# Antibody variants against a DUF1292 domain-containing protein

The target was a DUF1292 domain-containing protein from Paenibacillaceae: MNITIRNAQLEQVPEPERGYIGKVELVVEGHAEPYEVTLFTKRGKEWDYSLHFLNEPGKEEEILALETLISEDDDMFDRIIDAVWDFYEANEEQSASE

The starting antibody Fv, with each chain numbered sequentially: VH: QVQLQESGPGLVKPSETLSLTCTVSGFSFNLYNYHWVRQAPGKGLEWLGVISSNGSTKYNTPFTSRLTISVDTSKNQFSLKLSSVTAADTAVYYCARGSRSYPAHWGQGTLVTVSS VL: EIVLTQSPDFQSVTPKEKVTITCRASQSLTYNLHWYQQKPDQSPKLLIKHVSSSESGIPSRFSGSGSGTDFTLTINSLEAEDAATYYCQQGKNGLFTFGQGTKLEIK

A model of the two together, with the target as the first chain:
């Protein structure tokens, strides 16, 4: 399965809840529609996620295959988390230069 | 860009504890993982351990009995203590910041020599 | 422990040539393989993350590829400033290892 991370963003949740919400856009070569992974962490140690079609519904068999990969392959999940942190770092650099 | 700076004594006697601090500046401390990596003269990189901002640690197996990594989030610092050092612990010590999979930004490194 | 074995240990290279460096993992990795460049008396610099993604500011002549246990760093049209030691690294399950390094020198 050939996966491209097309976009990533991270937003800090204000008090009192605190934590971070990330959103990552995935494109899988050969799949009908792109996806979004929504991520949540309170302190960066444990992350919850949900997987959805980005815009239009794609094929059920395709999203189920992607869900299986994300849930069973820690390297893939770590890649998704890293993309969120890379966006956060890049966004801080842009703010500092404006 | 994030900056990391190692500090501590450059000379440590055998059997004593090597103690280093890394000061992190420029960005929020809380999201990242913080590493210690060393390099003996003329040798390759050796990962020592990682700490998250909440204090959770993992250590390279040969060092689990001698190594302590700690964090002080109020000072944007994390520290290394390596007990019972020998000449084999002579190396350049690097601190680094990364996400889950890789150290990305590295300090300049500091040479620590273990000698009587 | 996941052992990373690089090949070759050393290579003498000519500018403008294509150079390949390999990294073999003792266990299968999906995306958790990264590449660093270290010039003499400098700290390591991240080049490639997650097999094939270039870090910001890295020249386009550097590329990464591979899957499973076999990974490659490629330098297309080598430049003199690329003389350095190159390391692969993995961090699966939060336990990190580096390859032993590959030193490139200019002929």

All structures were computed, and all effects on binding were predicted from them rather than measured.

## CDR-H3

The first mutant carried H:Y102Q and was predicted to roughly match the running best, at this point the starting design. H:Tyr102 had packed against Asp82 and hydrogen-bonded to Asp86 (H: and L: mark the antibody's heavy and light chains, and target residues have no prefix). Glutamine only grazed Asp82, so the contacts did not explain the even result. The swap was not kept.

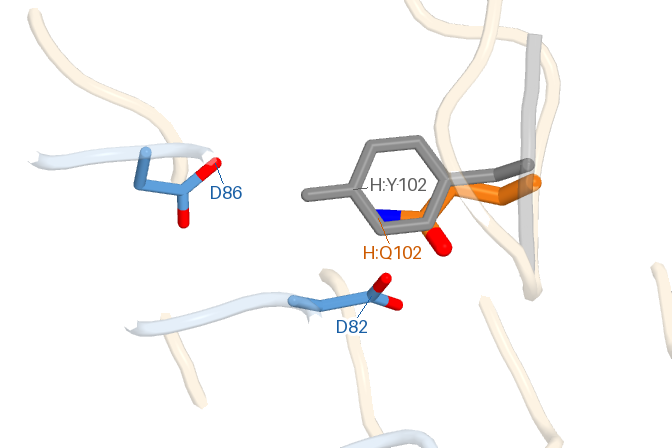
H:Y102Q near Asp82 and Asp86, with the old side chain gray, the new one orange and target residues blue. In every panel, a dashed line is a polar contact in that particular model; the discussion ignores those that don't recur across predictions.

Under H:Y102R, predicted binding to the target was worse. The mutant could not be placed reliably, so nothing could be said to replace the tyrosine's contacts. A positive charge near two aspartates was apparently not enough, and tyrosine stayed.

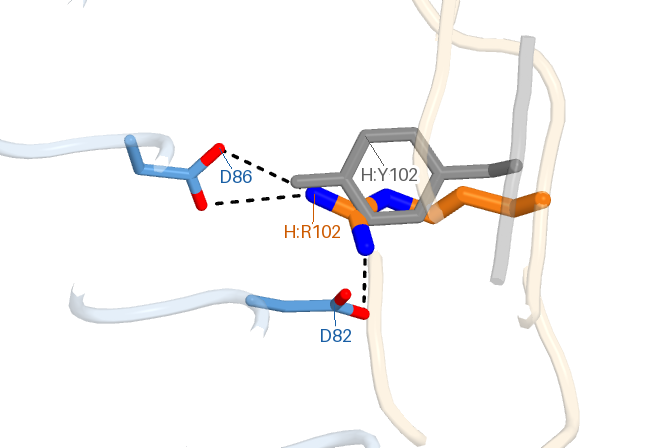
H:Y102R beside target Asp82 and Asp86.

When H:R100P was introduced, the modelled complex was weaker. H:Arg100 had formed a salt bridge with Asp78, rested against Ile81 and made a backbone hydrogen bond to Asp82. The mutant's pose was uncertain, but proline lacks both the charge and the backbone NH, and its ring may have strained the loop. Arginine was retained.

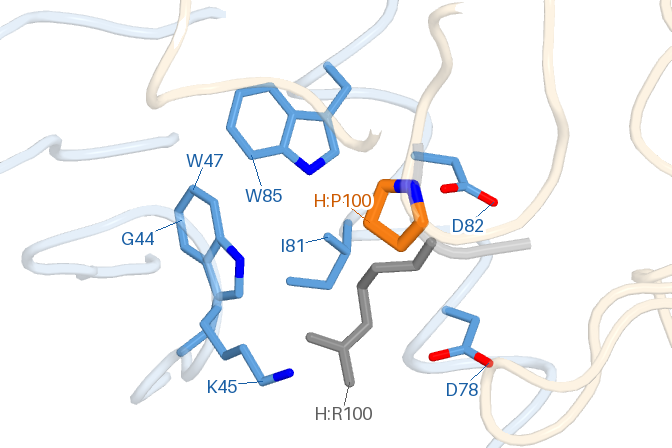
H:R100P among target residues including Asp78, Ile81, Asp82 and Trp85.

## The light chain and H:Tyr102

The framework swap L:K49F was predicted to underperform the running best and was dropped. L:Lys49 had made a salt bridge with Asp86, and no dependable pose emerged with phenylalanine. An uncharged ring probably left that carboxylate without its ionic partner.

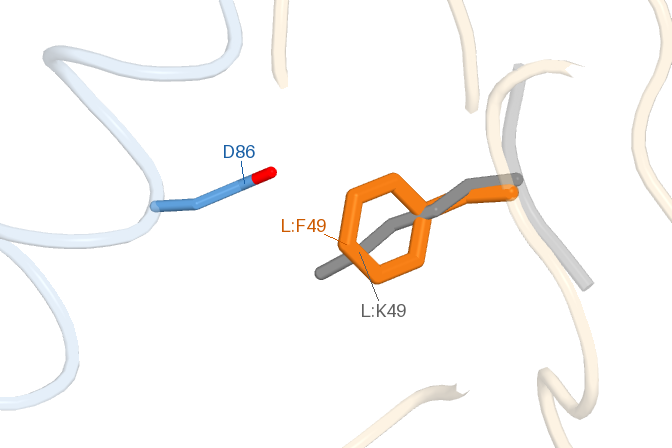
L:K49F beside target Asp86.

Under L:K92Q, in CDR-L3, computed binding was worse. The lysine had paired with Asp75, while the mutant's contacts were unresolved. Glutamine is also long and polar, which suggested that the charge itself mattered. Lysine stayed.

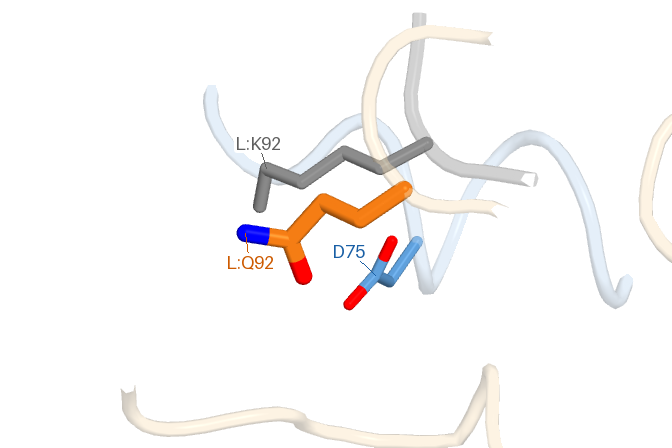
L:K92Q beside target Asp75.

When H:Y102K was introduced in CDR-H3, the predicted complex was weaker, and the swap was set aside. Tyrosine's contacts with Asp82 and Asp86 gave way to an uncertain pose. Since neutral glutamine had been tolerated and both basic residues had not, positive charge seemed unwelcome here, perhaps because L:Lys49 already engaged Asp86.

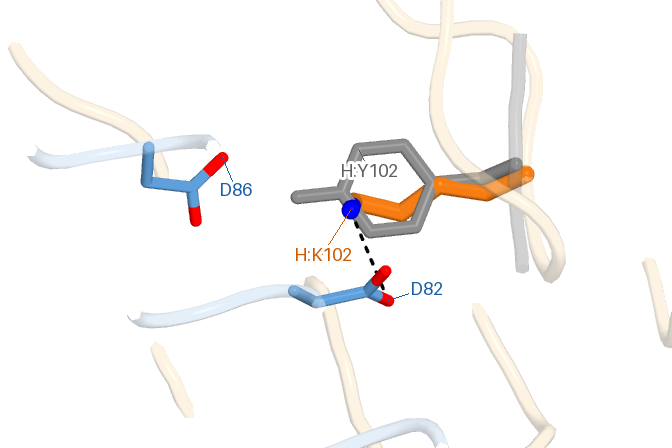
H:Y102K beside target Asp82 and Asp86.

The CDR-L1 swap L:Y31D fell below the running best in predicted binding and was not kept. L:Tyr31 had lain against Met76 and Arg79, whereas the mutant had no trustworthy placement. Aspartate could in principle pair with arginine, but it offers little packing surface and may have been repelled by this largely acidic helix.

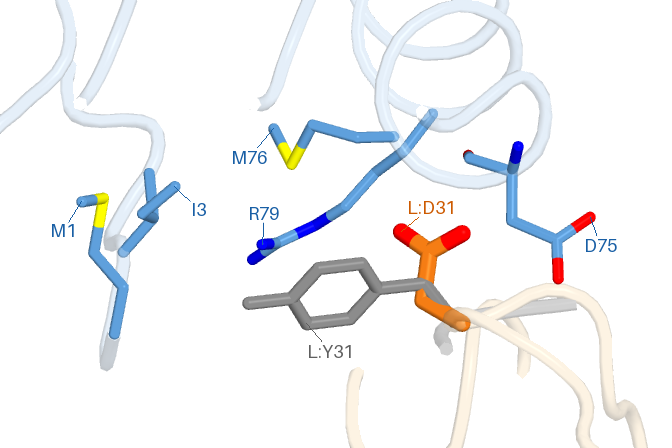
L:Y31D laid onto the earlier design's pose, near target Asp75, Met76 and Arg79.

Under L:T30N, one position earlier, binding was expected to be worse. L:Thr30 had packed against Asp73 and hydrogen-bonded to it, while its backbone bonded to Asp75. The mutant's geometry remained unclear. Asparagine can also donate hydrogen bonds, so threonine's compact, branched shape may have mattered. The starting design remained the running best.

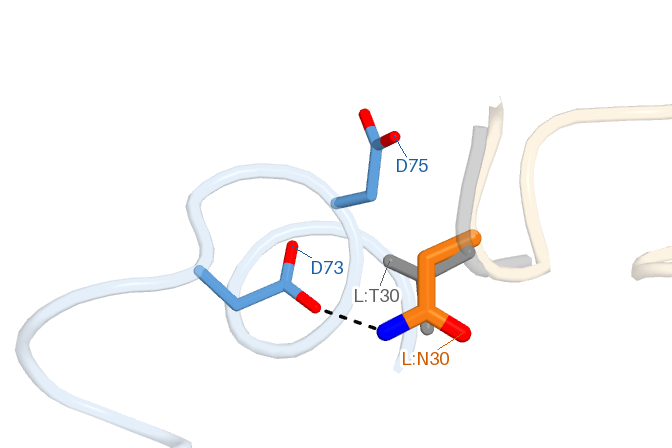
L:T30N beside target Asp73 and Asp75.

## The heavy-chain loops

When H:N54D was introduced in CDR-H2, the modelled complex was tighter. Asparagine had only brushed Lys45, in a target loop, whereas aspartate formed a salt bridge with it. The two side chains are nearly the same size, so the added charge was the likely cause. This mutant became the running best.

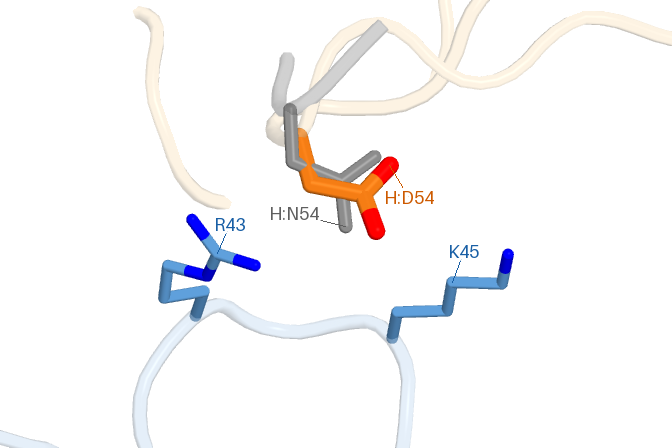
H:N54D beside target Arg43 and Lys45.

The CDR-H1 swap H:N33Y was predicted to outperform the running best and was carried forward with H:N54D. Asparagine had made only marginal contact with Trp85, while the longer tyrosine reached the backbone of Gly44 and hydrogen-bonded to it.

The surroundings shifted too. H:Asn30 gained a hydrogen bond to Tyr20, and H:Tyr32 settled against Trp85 and Glu92. H:Ser28 lost its hydrogen bond and packing with Tyr88, and H:Ser99 its packing with Asp82. The benefit may have come from reseating the loop as well as from the new bond.

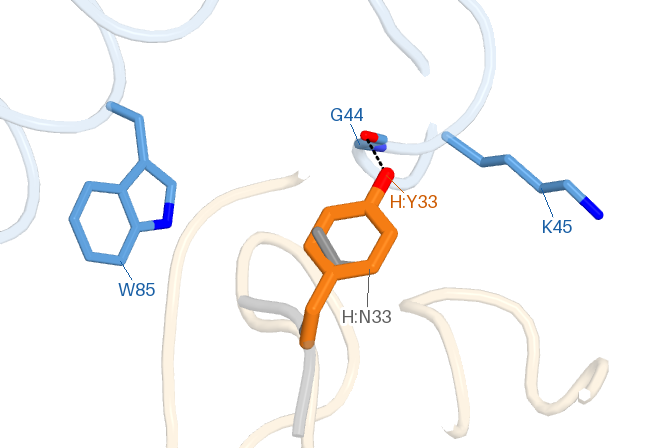
H:N33Y with target Gly44, Lys45 and Trp85.

Under H:S101N, in CDR-H3, predicted binding was far worse. Asparagine preserved serine's hydrogen bond to Asp82 and added packing against Asp78, but the salt bridge from L:Lys92 to Asp75 disappeared. The larger side chain may have nudged the helix away from the light chain, at a cost that outweighed the local gain. Serine stayed.

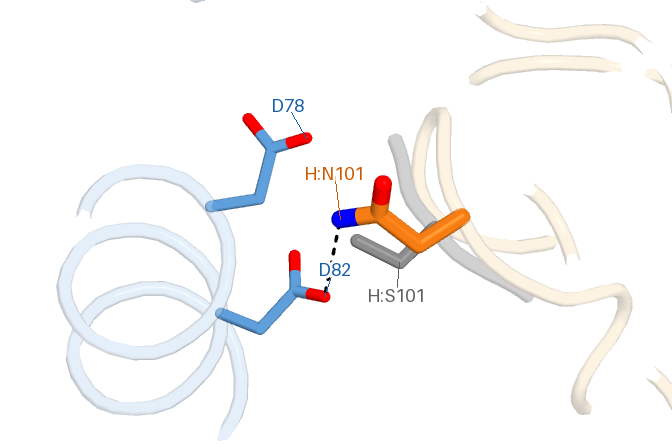
H:S101N beside target Asp78 and Asp82.

## CDR-L1

When L:Y31E was introduced, the computed complex was far weaker. In the running best, L:Tyr31 now hydrogen-bonded to Arg79 as well as packing against it and Met76. The glutamate mutant could not be positioned with confidence and was dropped. Greater reach than aspartate apparently did not make an acid a substitute for the ring.

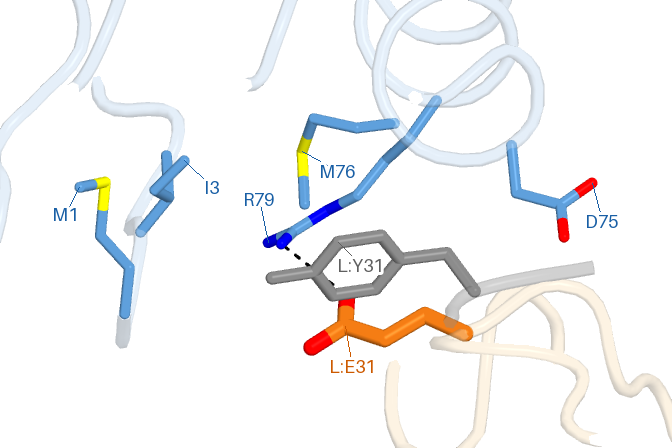
L:Y31E near target Asp75, Met76 and Arg79.

The swap L:Y31W stood far below the running best in predicted binding and was not kept. Tryptophan still packed against Met76 and Arg79, but the hydrogen bond to Arg79 was gone. Aromatic packing alone seemed insufficient: the missing hydroxyl, the bulkier ring or both could have been responsible.

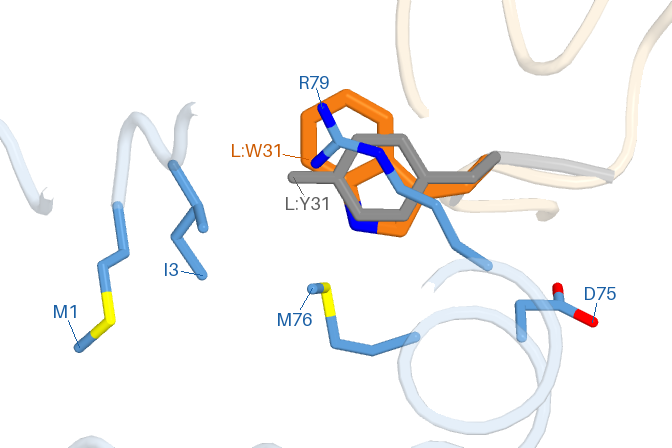
L:Y31W near target Asp75, Met76 and Arg79.

Under L:L29I, modelled binding was far worse. L:Leu29 had scarcely contacted Asp75, and the mutant gave no reliable pose, so direct contacts did not explain the loss. Branching closer to the backbone might have disturbed the loop that presents L:Thr30 and L:Tyr31. Leucine was retained.

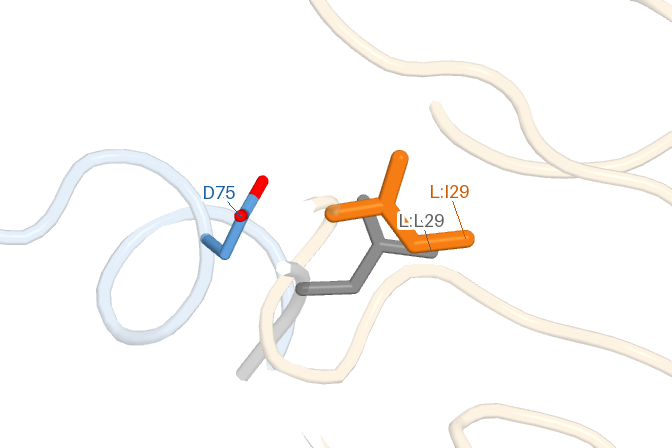
L:L29I beside target Asp75.

## CDR-H2 and the interface tyrosines

When H:S56D was introduced in CDR-H2, the predicted complex was tighter. Serine's hydrogen bond to Lys45 became a salt bridge from aspartate. As with H:N54D, a negative charge appeared to suit this basic spot on an otherwise acidic surface. The swap joined the running best.

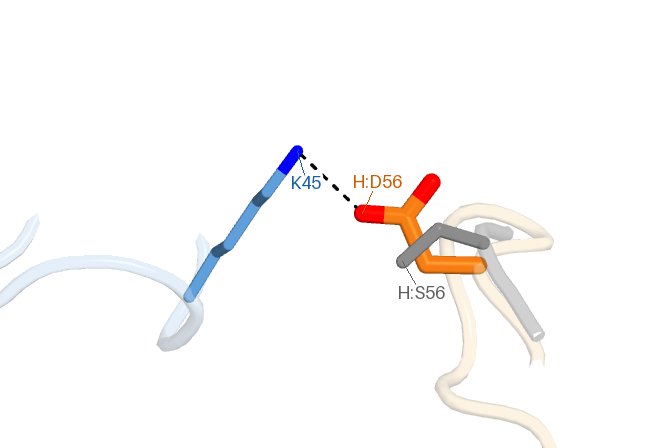
H:S56D beside target Lys45.

The CDR-L1 swap L:Y31I was predicted to underperform the new running best by a wide margin and was discarded. Tyrosine's contacts with Met76 and Arg79 gave way to an ill-defined pose. Isoleucine is hydrophobic but has neither a flat ring nor a hydroxyl, and the position probably favored the two together.

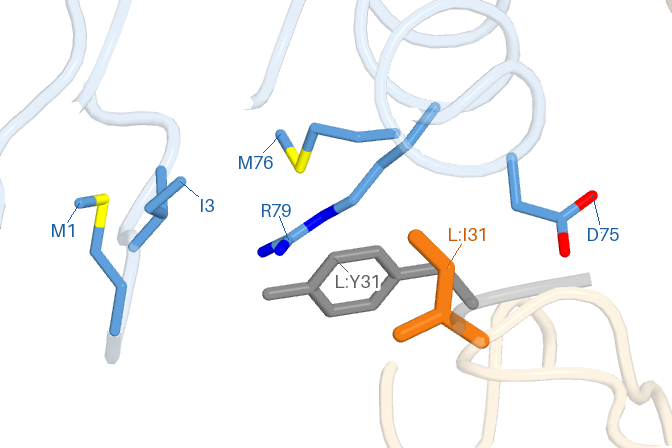
L:Y31I near target Asp75, Met76 and Arg79.

Under H:Y102S, in CDR-H3, computed binding was far worse. H:Tyr102 by now packed against Trp85 and hydrogen-bonded to Asp86, whereas serine held no consistent contact. H:Tyr32 also lost its packing with Glu92, L:Tyr31 lost its hydrogen bond to Arg79, and L:Glu55 came close to the like-charged Asp86.

So small a side chain may have let the interface slip. The longer glutamine had been tolerated, though in the starting design, so the two mutants were not directly comparable. Tyrosine stayed.

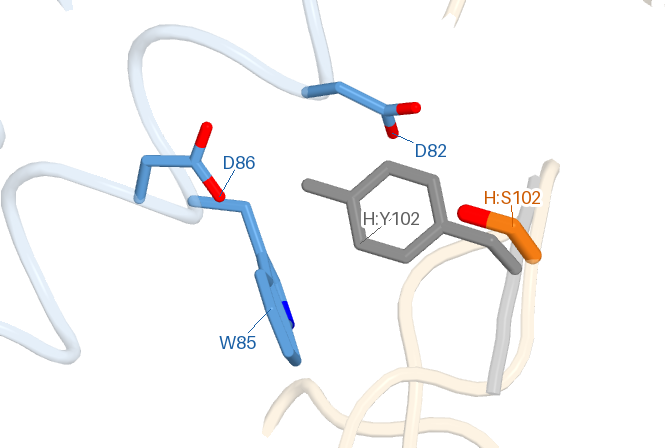
H:Y102S with target Asp82, Trp85 and Asp86.

## The whole interface

The overall best design combined H:N33Y, H:N54D and H:S56D. It had a confidently modelled interface and was predicted to bind far better than the start.

Its sequence was: VH: QVQLQESGPGLVKPSETLSLTCTVSGFSFNLYYYHWVRQAPGKGLEWLGVISSDGDTKYNTPFTSRLTISVDTSKNQFSLKLSSVTAADTAVYYCARGSRSYPAHWGQGTLVTVSS VL: EIVLTQSPDFQSVTPKEKVTITCRASQSLTYNLHWYQQKPDQSPKLLIKHVSSSESGIPSRFSGSGSGTDFTLTINSLEAEDAATYYCQQGKNGLFTFGQGTKLEIK

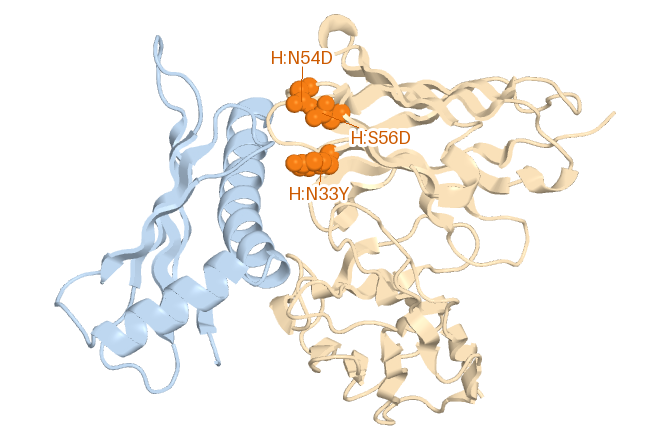
The final complex, with the target pale blue, the binder pale orange and the side chains changed by H:N33Y, H:N54D and H:S56D as orange spheres.

The predictions favored a binder that met the target's acidic helix with well-placed positive charges: L:Lys92 at Asp75, H:Arg100 at Asp78 and L:Lys49 at Asp86. H:Arg97 paired with Glu89 in the same way but was never varied. Small hydroxyl-bearing side chains suited the close polar contacts, with L:Thr30 at Asp73 and H:Ser101 at Asp82.

At the target's Lys45 loop, the favored charge was negative. Both CDR-H2 aspartates improved predicted binding when added, although only H:Asp56 held a salt bridge to Lys45 in the final model.

Tyrosine served where reach or packing went together with a hydrogen bond: H:Tyr33 at the Gly44 backbone, L:Tyr31 at Met76 and Arg79, and H:Tyr102 at Trp85 and Asp86. The untested H:Leu31 and H:Tyr32 covered the aromatic patch of Tyr20, Trp85 and Tyr88.

The predictions disfavored removing the basic salt-bridge partners, putting a basic residue or serine in place of H:Tyr102, and every replacement tried for L:Tyr31. They also went against the seemingly mild L:L29I, L:T30N and H:S101N, which suggested that these loops needed the right shape as well as the right chemistry.